Interviewer: This site on NAD(P)H dehydrogenase (quinone) from Acidithiobacillus ferrooxidans mixes hydrophobic side chains with charges of both signs, many of them on loops. A binder has to cover the nonpolar surface while leaving the charged groups water or a partner.

The target sequence is: MSRILVLYHSLWGHVEQMAEAEAEGARSVSGIQVDVRRVPETMPAETLAAVHAKTHQAAPEAHPDDLANYDGIIFGTPTRFGNMTGQMRNFLDRTGNLWQEGRLVGKVGSVFVSTATQHGGQETTLTSFHTFLFHQGMLVVGVPYSCTELMNMDEISGGTPYGASTMSKGDGSRQPSANELTIARFQGRHVAEITRKLFG

Our starting minibinder, 93 residues long, is: SEEEEREETNKEIRRMTEIMRDIIKIMRKIMKRDEEDSPYILRLAKEILMELMMNVRQLLKNKPVDDDVADEAYEVLDEADEALDEVEEYLNS

The two are predicted to dock like this:
Amino acid sequence: MSRILVLYHSLWGHVEQMAEAEAEGARSVSGIQVDVRRVPETMPAETLAAVHAKTHQAAPEAHPDDLANYDGIIFGTPTRFGNMTGQMRNFLDRTGNLWQEGRLVGKVGSVFVSTATQHGGQETTLTSFHTFLFHQGMLVVGVPYSCTELMNMDEISGGTPYGASTMSKGDGSRQPSANELTIARFQGRHVAEITRKLFG
Amino acid sequence: SEEEEREETNKEIRRMTEIMRDIIKIMRKIMKRDEEDSPYILRLAKEILMELMMNVRQLLKNKPVDDDVADEAYEVLDEADEALDEVEEYLNS
Repeated sequence: MSRILVLYHSLWGHVEQMAEAEAEGARSVSGIQVDVRRVPETMPAETLAAVHAKTHQAAPEAHPDDLANYDGIIFGTPTRFGNMTGQMRNFLDRTGNLWQEGRLVGKVGSVFVSTATQHGGQETTLTSFHTFLFHQGMLVVGVPYSCTELMNMDEISGGTPYGASTMSKGDGSRQPSANELTIARFQGRHVAEITRKLFG
Repeated sequence: SEEEEREETNKEIRRMTEIMRDIIKIMRKIMKRDEEDSPYILRLAKEILMELMMNVRQLLKNKPVDDDVADEAYEVLDEADEALDEVEEYLNS
């Protein structure tokens, strides 16, 4: 049975919802086991309260060594200035032993993100994250255009061929749309199908 | 309508300024504690505050807003600017 990890950091819960959609999509593929985990939070509880963070998230925390137990990994992060969050970066900075031992080489990697605004770095964060995947030797998988929701011009929507994305607005009040969640499910299924072909 | 847009904008600004006030307060508390991890936590909080400030300024410039909401938002923006100056001085000390 091929194993997929959905690994995410979420401050206000938007990436958490996208992660659930990614996992739902991946679980739709027979012969696939899916775990959902979050990277450890690095801000103390009082600071999390001050930023109005969603502190109760059902997914258990991951340890960097856990990544080696999976055949495919789908990473999710909010955007900070076109990059992943400090919490995600801190987690990935602890993967040096995995890199040295080649433990992720040939495994499937994919990414999804959130931004506050339409042009707030959806694709730049995805593509900058891909550089980490390449350095680990992973097979980078995006969202193919057979996902017709990528072409939706009837509403403001995240995308993208580089990975699923959602927009939260500056105050976090916008939740992932049905279009955005469908793209995330598609991505999860697509990653799972490829992972099964390679490791199943 | 313009009235519906103004009401939505008022709500967005109030939510963001509430969060901004809480962040300003915690940043000052963290600086007073002056602990080994204070600089790291301040940098993370600063990023969130700066994004909120940018979003509030954009709404104030581009959308209809009630006068009392705008006045309050400018006061919070000024306080945030002061807090960011304090944090920058602390981090460079």

How do the two meet?

Designer: Every structure and every effect on binding here is a computer model's judgment, not a measurement. The binder's first helix runs from target Lys169 and Asp171, past His52, Val51 and Ala50, to Glu46. Its second helix faces target residues including Leu11, Thr42, Met43 and Phe81. Each step modifies the best design so far, the parent sequence, and is compared with it.

Interviewer: What does Ile48→Ser do, in the binder's second helix?

Designer: Ile48 rests against target Leu11 and Val51. The substitution is predicted to destabilize the complex severely, and no reliable binding arrangement emerges. A small, polar serine probably cannot cover the hydrophobic surface that isoleucine does. The parent sequence stays.

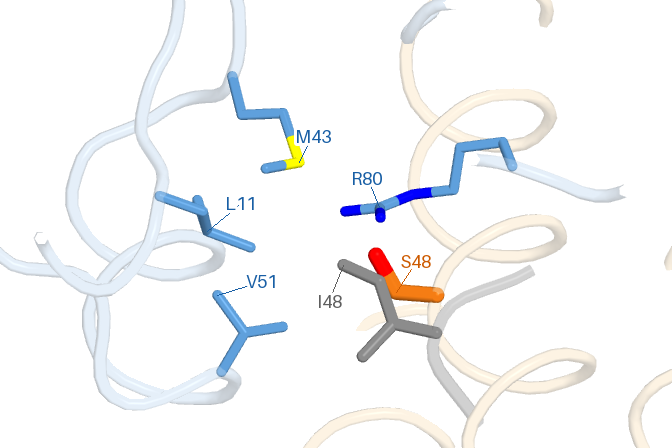
Binder Ile48→Ser, with the old side chain in gray, the new one in orange, and target Leu11, Met43, Val51 and Arg80 in blue. Dashes in these pictures mark polar contacts in a single prediction; only those that persist from model to model count as bonds in the text.

Interviewer: And Tyr40→Glu, on the same helix?

Designer: Tyr40 lies against target Thr42 and hydrogen-bonds to it. Predicted stability is essentially unchanged, so tyrosine stays. Glutamate only grazes Thr42, while binder Leu44 gains contact with target Gly86 and Gln87. Either the hydrogen bond contributes little or shifts elsewhere offset its loss.

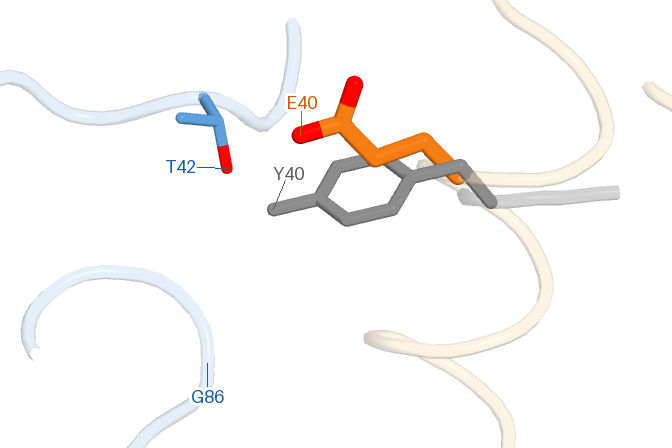
Binder Tyr40→Glu beside target Thr42 and Gly86.

Interviewer: What about Glu18→Ser + Ile26→His + Ile48→Gln?

Designer: On the first helix, Glu18 touches target His52, and Ile26 touches target Glu46 and Ala50. Ile48 covers target Leu11 and Val51. The combination is predicted to destabilize the complex greatly and is dropped. The binder has no dependable placement. Making position 48 polar again is a plausible cause, although the other substitutions may contribute.

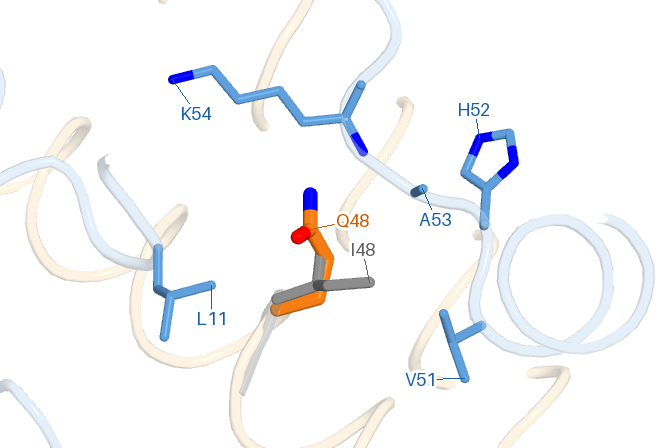
Binder Ile48→Gln, with the old binder laid onto the new pose, near target Leu11, Val51 and His52.

Interviewer: How does Glu18→Leu + Leu44→Asp + Ile48→Leu fare?

Designer: Glu18 and Ile48 have those same partners, and Leu44, on the second helix, leans on target Met43. A large destabilization is predicted, so the parent sequence stands. Again there is no trustworthy structure to inspect. Aspartate may be costly beside methionine, and leucine may not reproduce isoleucine's shape, but this step cannot separate those effects.

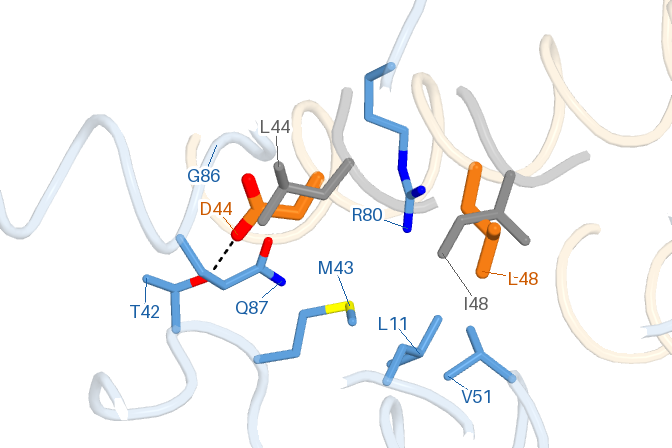
Binder Leu44→Asp + Ile48→Leu, with target residues including Leu11, Met43 and Val51.

Interviewer: What happens with Leu52→Phe?

Designer: Leu52, on the second helix, only brushes target Trp12 and Gly170. Phenylalanine is predicted to stabilize the complex slightly, and it enters the parent sequence. Its ring settles against Trp12, and binder Ile48 trades contact with target Leu11 for that same tryptophan. The larger aromatic side chain probably reaches surface that leucine leaves mostly uncovered.

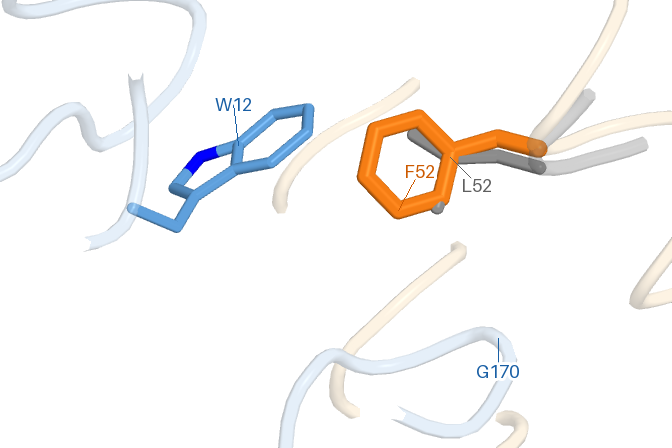
Binder Leu52→Phe beside target Trp12 and Gly170.

Interviewer: How does Tyr40→Glu behave with Phe52 in place?

Designer: Tyr40 still contacts and hydrogen-bonds to target Thr42. Once more the complex is predicted to be about as stable, and glutamate is not kept. Contact with Thr42 becomes marginal, while binder Glu51 forms a salt bridge with target Arg80. The tyrosine seems dispensable in both backgrounds.

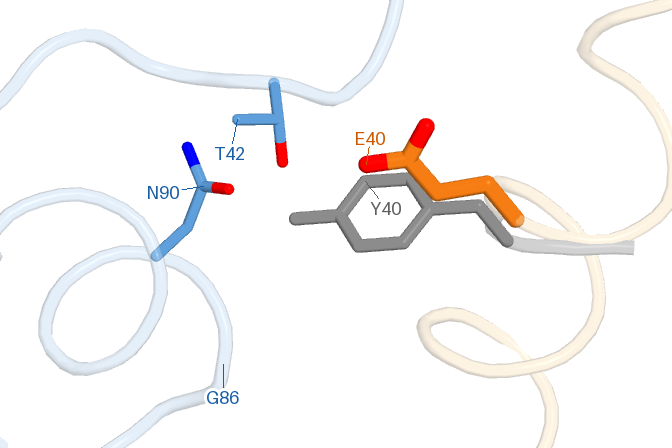
Binder Tyr40→Glu with target Thr42, Gly86 and Asn90.

Interviewer: And Arg15→Lys + Ile26→Val + Met54→Phe?

Designer: Arg15, on the first helix, forms a salt bridge with target Asp171, and Ile26 meets target Glu46 and Ala50. Met54, on the second helix, has no consistent target contact. This set is predicted to destabilize the complex strongly and is discarded. Lysine hydrogen-bonds to the Asp171 backbone in place of the salt bridge, valine keeps isoleucine's partners, and phenylalanine finds no lasting one. These modest changes do not readily explain so large a loss.

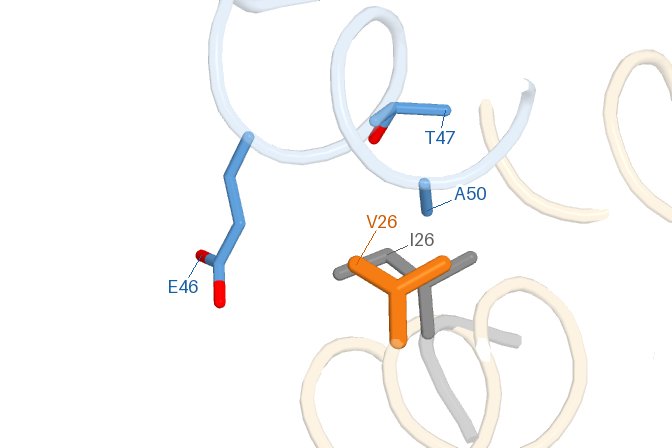
Binder Ile26→Val beside target Glu46, Thr47 and Ala50.

Interviewer: What does the charge reversal Arg33→Glu do?

Designer: Arg33, late in the first helix, makes a salt bridge with target Glu46. The reversal is predicted to leave stability about the same, and arginine stays. The new glutamate sits near the negative Glu46, and binder Glu51 again pairs with target Arg80. Water may screen the repulsion, which would also make the original salt bridge worth little.

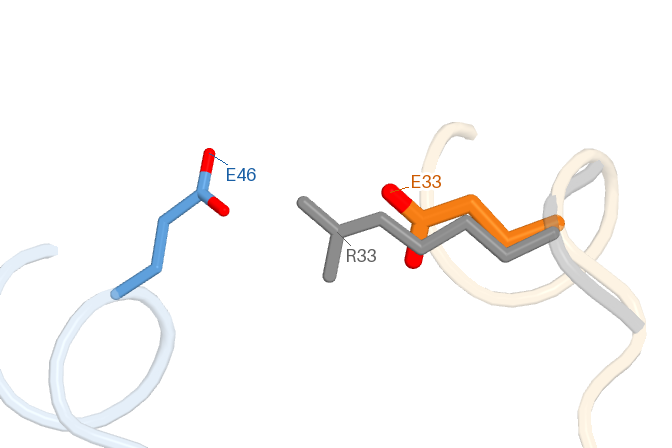
Binder Arg33→Glu beside target Glu46.

Interviewer: What about Glu12→Arg + Ile26→Tyr + Arg33→Lys, all on the first helix?

Designer: Glu12 pairs with target Lys169 while lying close to target Asp171. Ile26 touches target Glu46 and Ala50, and Arg33 pairs with that Glu46. Together the substitutions are predicted to destabilize the complex severely, and none is kept. No convincing bound arrangement remains. Arginine might repel Lys169, or tyrosine might crowd the target helix, but neither is examined alone.

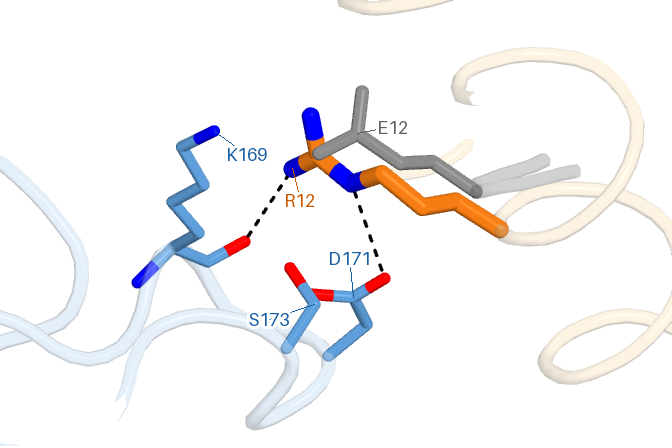
Binder Glu12→Arg with target Lys169, Asp171 and Ser173.

Interviewer: How does Ala45→Leu fare?

Designer: Ala45, on the second helix, makes no sustained contact with the target. Leucine is predicted to stabilize the complex and joins Phe52 in the parent sequence. It reaches target Thr47, and binder Glu47 gains contact with target Arg80, although binder Ile41 and Ile48 lose target Thr47 and Val51, respectively. The longer nonpolar side chain likely fills space that alanine leaves open.

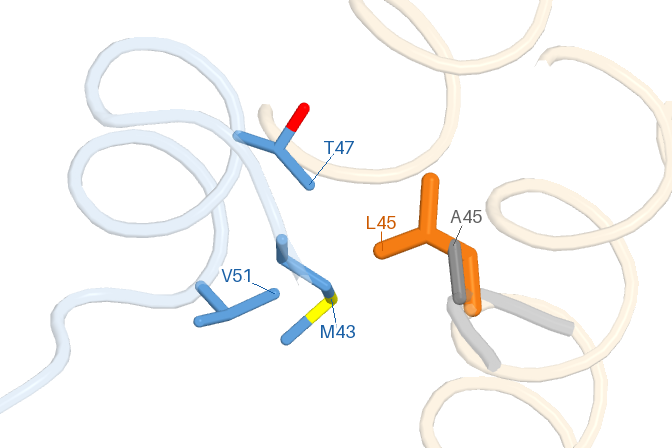
Binder Ala45→Leu with target Met43, Thr47 and Val51.

Interviewer: And Tyr40→His?

Designer: Tyr40 retains its contact and hydrogen bond with target Thr42. The prediction is neutral, so the parent sequence is unchanged. Histidine preserves both interactions, as another polar ring reasonably can. Together with the glutamate results, this suggests a tolerant position.

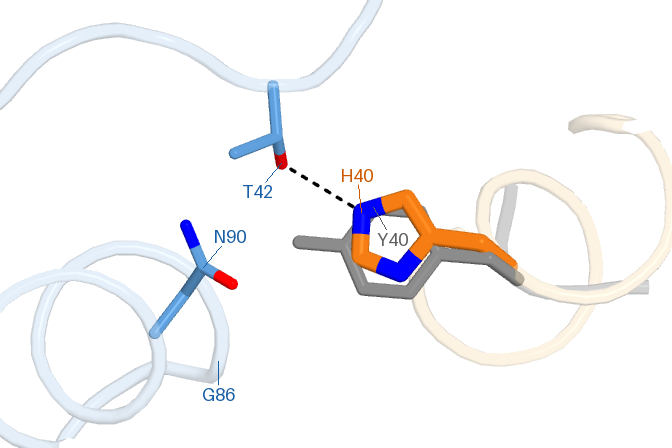
Binder Tyr40→His beside target Thr42, Gly86 and Asn90.

Interviewer: What happens with Lys32→Ala?

Designer: Lys32 sits on the first helix without a regular partner on the target. No appreciable change in stability is predicted, and lysine stays. Alanine has no partner either, so this side chain probably matters little to the interface.

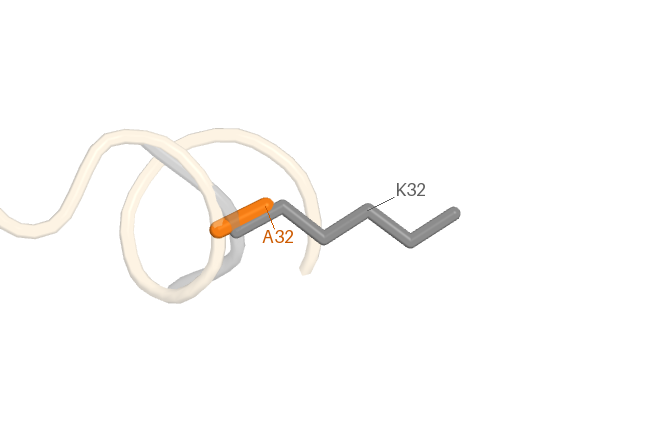
Binder Lys32→Ala, with no target residue close enough to be drawn.

Interviewer: What about Arg15→Lys + Tyr40→His + Pro64→Ala?

Designer: In this parent sequence, Arg15 rests on target Asp171 without a salt bridge, Tyr40 hydrogen-bonds to target Thr42, and Pro64 lies in a loop with no persistent target contact. The trio is predicted to stabilize the complex, and all three are carried forward. Lys15 keeps touching Asp171 and adds a hydrogen bond to target His52, His40 holds Thr42, and Ala64 stays out of the interface. Binder Leu44 and Leu45 also pick up target Gln87 and Met43, respectively.

The new hydrogen bond may help, but no substitution can take the credit. His40 alone is neutral, Lys15 also appears in an unfavorable combination, and the loop change is never isolated.

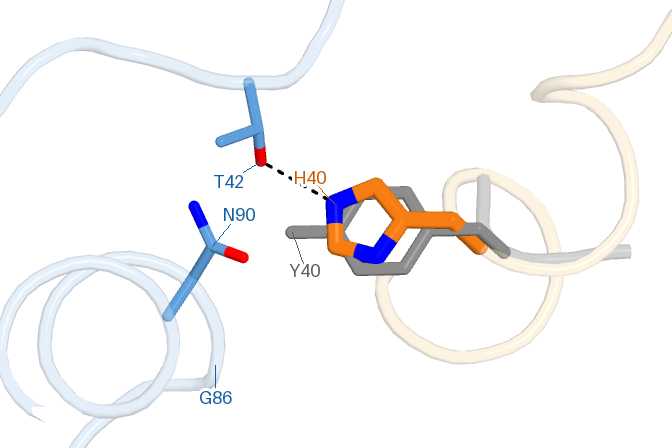
Binder Tyr40→His with target Thr42, Gly86 and Asn90.

Interviewer: What does Met16→Tyr do?

Designer: Met16, on the first helix, lies against the target loop at Gly170 and Asp171. Tyrosine is predicted to destabilize the complex greatly, so methionine stays. The new side chain keeps both contacts and hydrogen-bonds to the Gly170 backbone, but binder Glu8 and Glu12 lose their salt bridges to target Lys169. The rigid ring may shift how the helix meets this loop, costing more than a hydrogen bond returns.

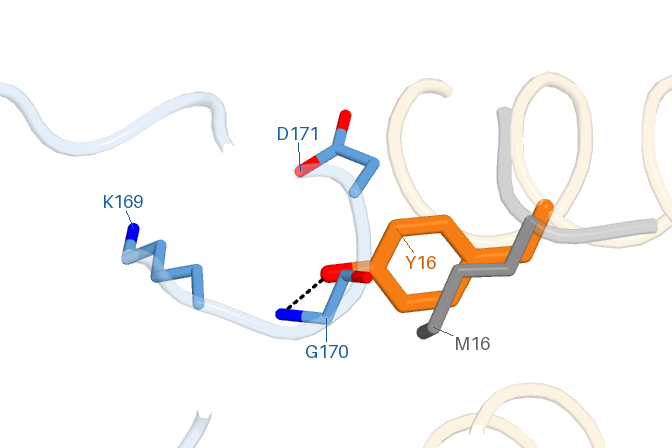
Binder Met16→Tyr beside target Lys169, Gly170 and Asp171.

Interviewer: And Ile26→Glu + Val76→Ala + Glu79→Ala?

Designer: Ile26 contacts target Glu46 and Ala50, while the other two sit on the third helix without steady target partners. This step is predicted to destabilize the complex and is set aside. Glu26 hydrogen-bonds to target Thr47 and touches target Ala50 and Val51, but binder Lys29 loses its salt bridge to Glu46. A carboxylate may suit this largely nonpolar patch poorly, though the alanines could also affect the binder's own fold.

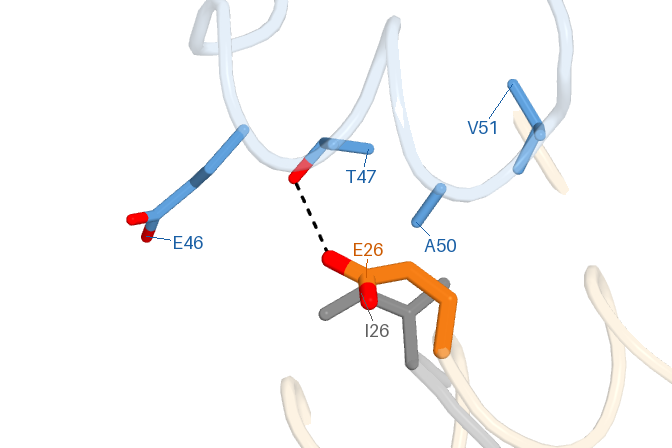
Binder Ile26→Glu with target Glu46, Thr47, Ala50 and Val51.

Interviewer: How does Ile30→Leu + His40→Thr + Leu45→Glu fare?

Designer: Ile30, on the first helix, skims target Thr47. His40 hydrogen-bonds to target Thr42, and Leu45 covers target Met43 and Thr47. The complex is predicted to be strongly destabilized, so the parent sequence stands. Leu30 still only skims Thr47, and Thr40 loses hold of the target. Glu45 hydrogen-bonds to Thr47 but gives up Met43, and binder Glu47 loses target Phe81. Since position 40 tolerates other changes, charge at position 45 is the likeliest cause, though it is not isolated.

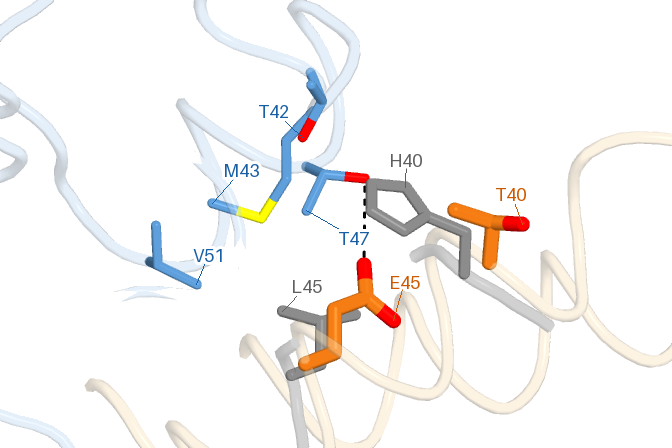
Binder His40→Thr + Leu45→Glu with target Thr42, Met43, Thr47 and Val51.

Interviewer: Which design comes out best overall?

Designer: The one carrying Arg15→Lys + Tyr40→His + Ala45→Leu + Leu52→Phe + Pro64→Ala. It is predicted to form a far more stable complex than the starting design, with a confidently modelled interface.

Its sequence is: SEEEEREETNKEIRKMTEIMRDIIKIMRKIMKRDEEDSPHILRLLKEILMEFMMNVRQLLKNKAVDDDVADEAYEVLDEADEALDEVEEYLNS

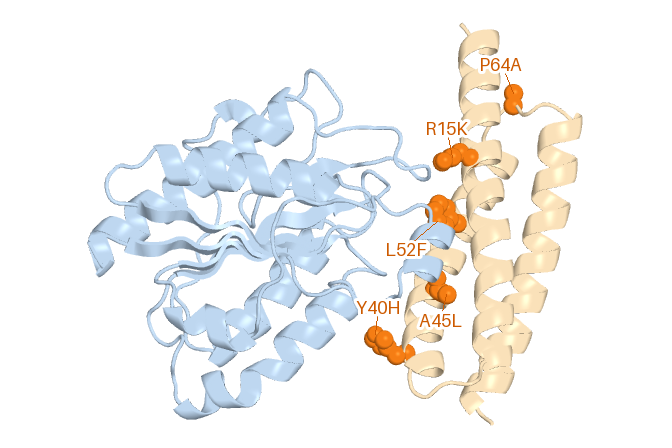
The whole final complex, with the target in pale blue, the binder in pale orange, and side chains that differ from the start as orange spheres.

Interviewer: So what does this target want from a binder?

Designer: The predictions favor a well-filled hydrophobic face on the binder's second helix: leucine at 45 against target Met43 and Thr47, and isoleucine at 48 and phenylalanine at 52 against target Trp12. Single substitutions support each, although the gain at 52 is slight. Binder Leu44 extends that face over target Met43, Gly86 and Gln87.

On the first helix, they favor a flexible methionine at 16 against target Gly170 and Asp171. The best design also has glutamates at 8 and 12 for target Lys169, lysine at 15 for target His52, and isoleucine at 26 over target Ala50, though the evidence there is less direct. Binder positions 32, 33 and 40 look tolerant.

The predictions argue against serine at 48 and tyrosine at 16 and, less certainly, against acidic residues at 26, 44 and 45. Here, a new hydrogen bond is a poor reason to give up nonpolar packing that already fits.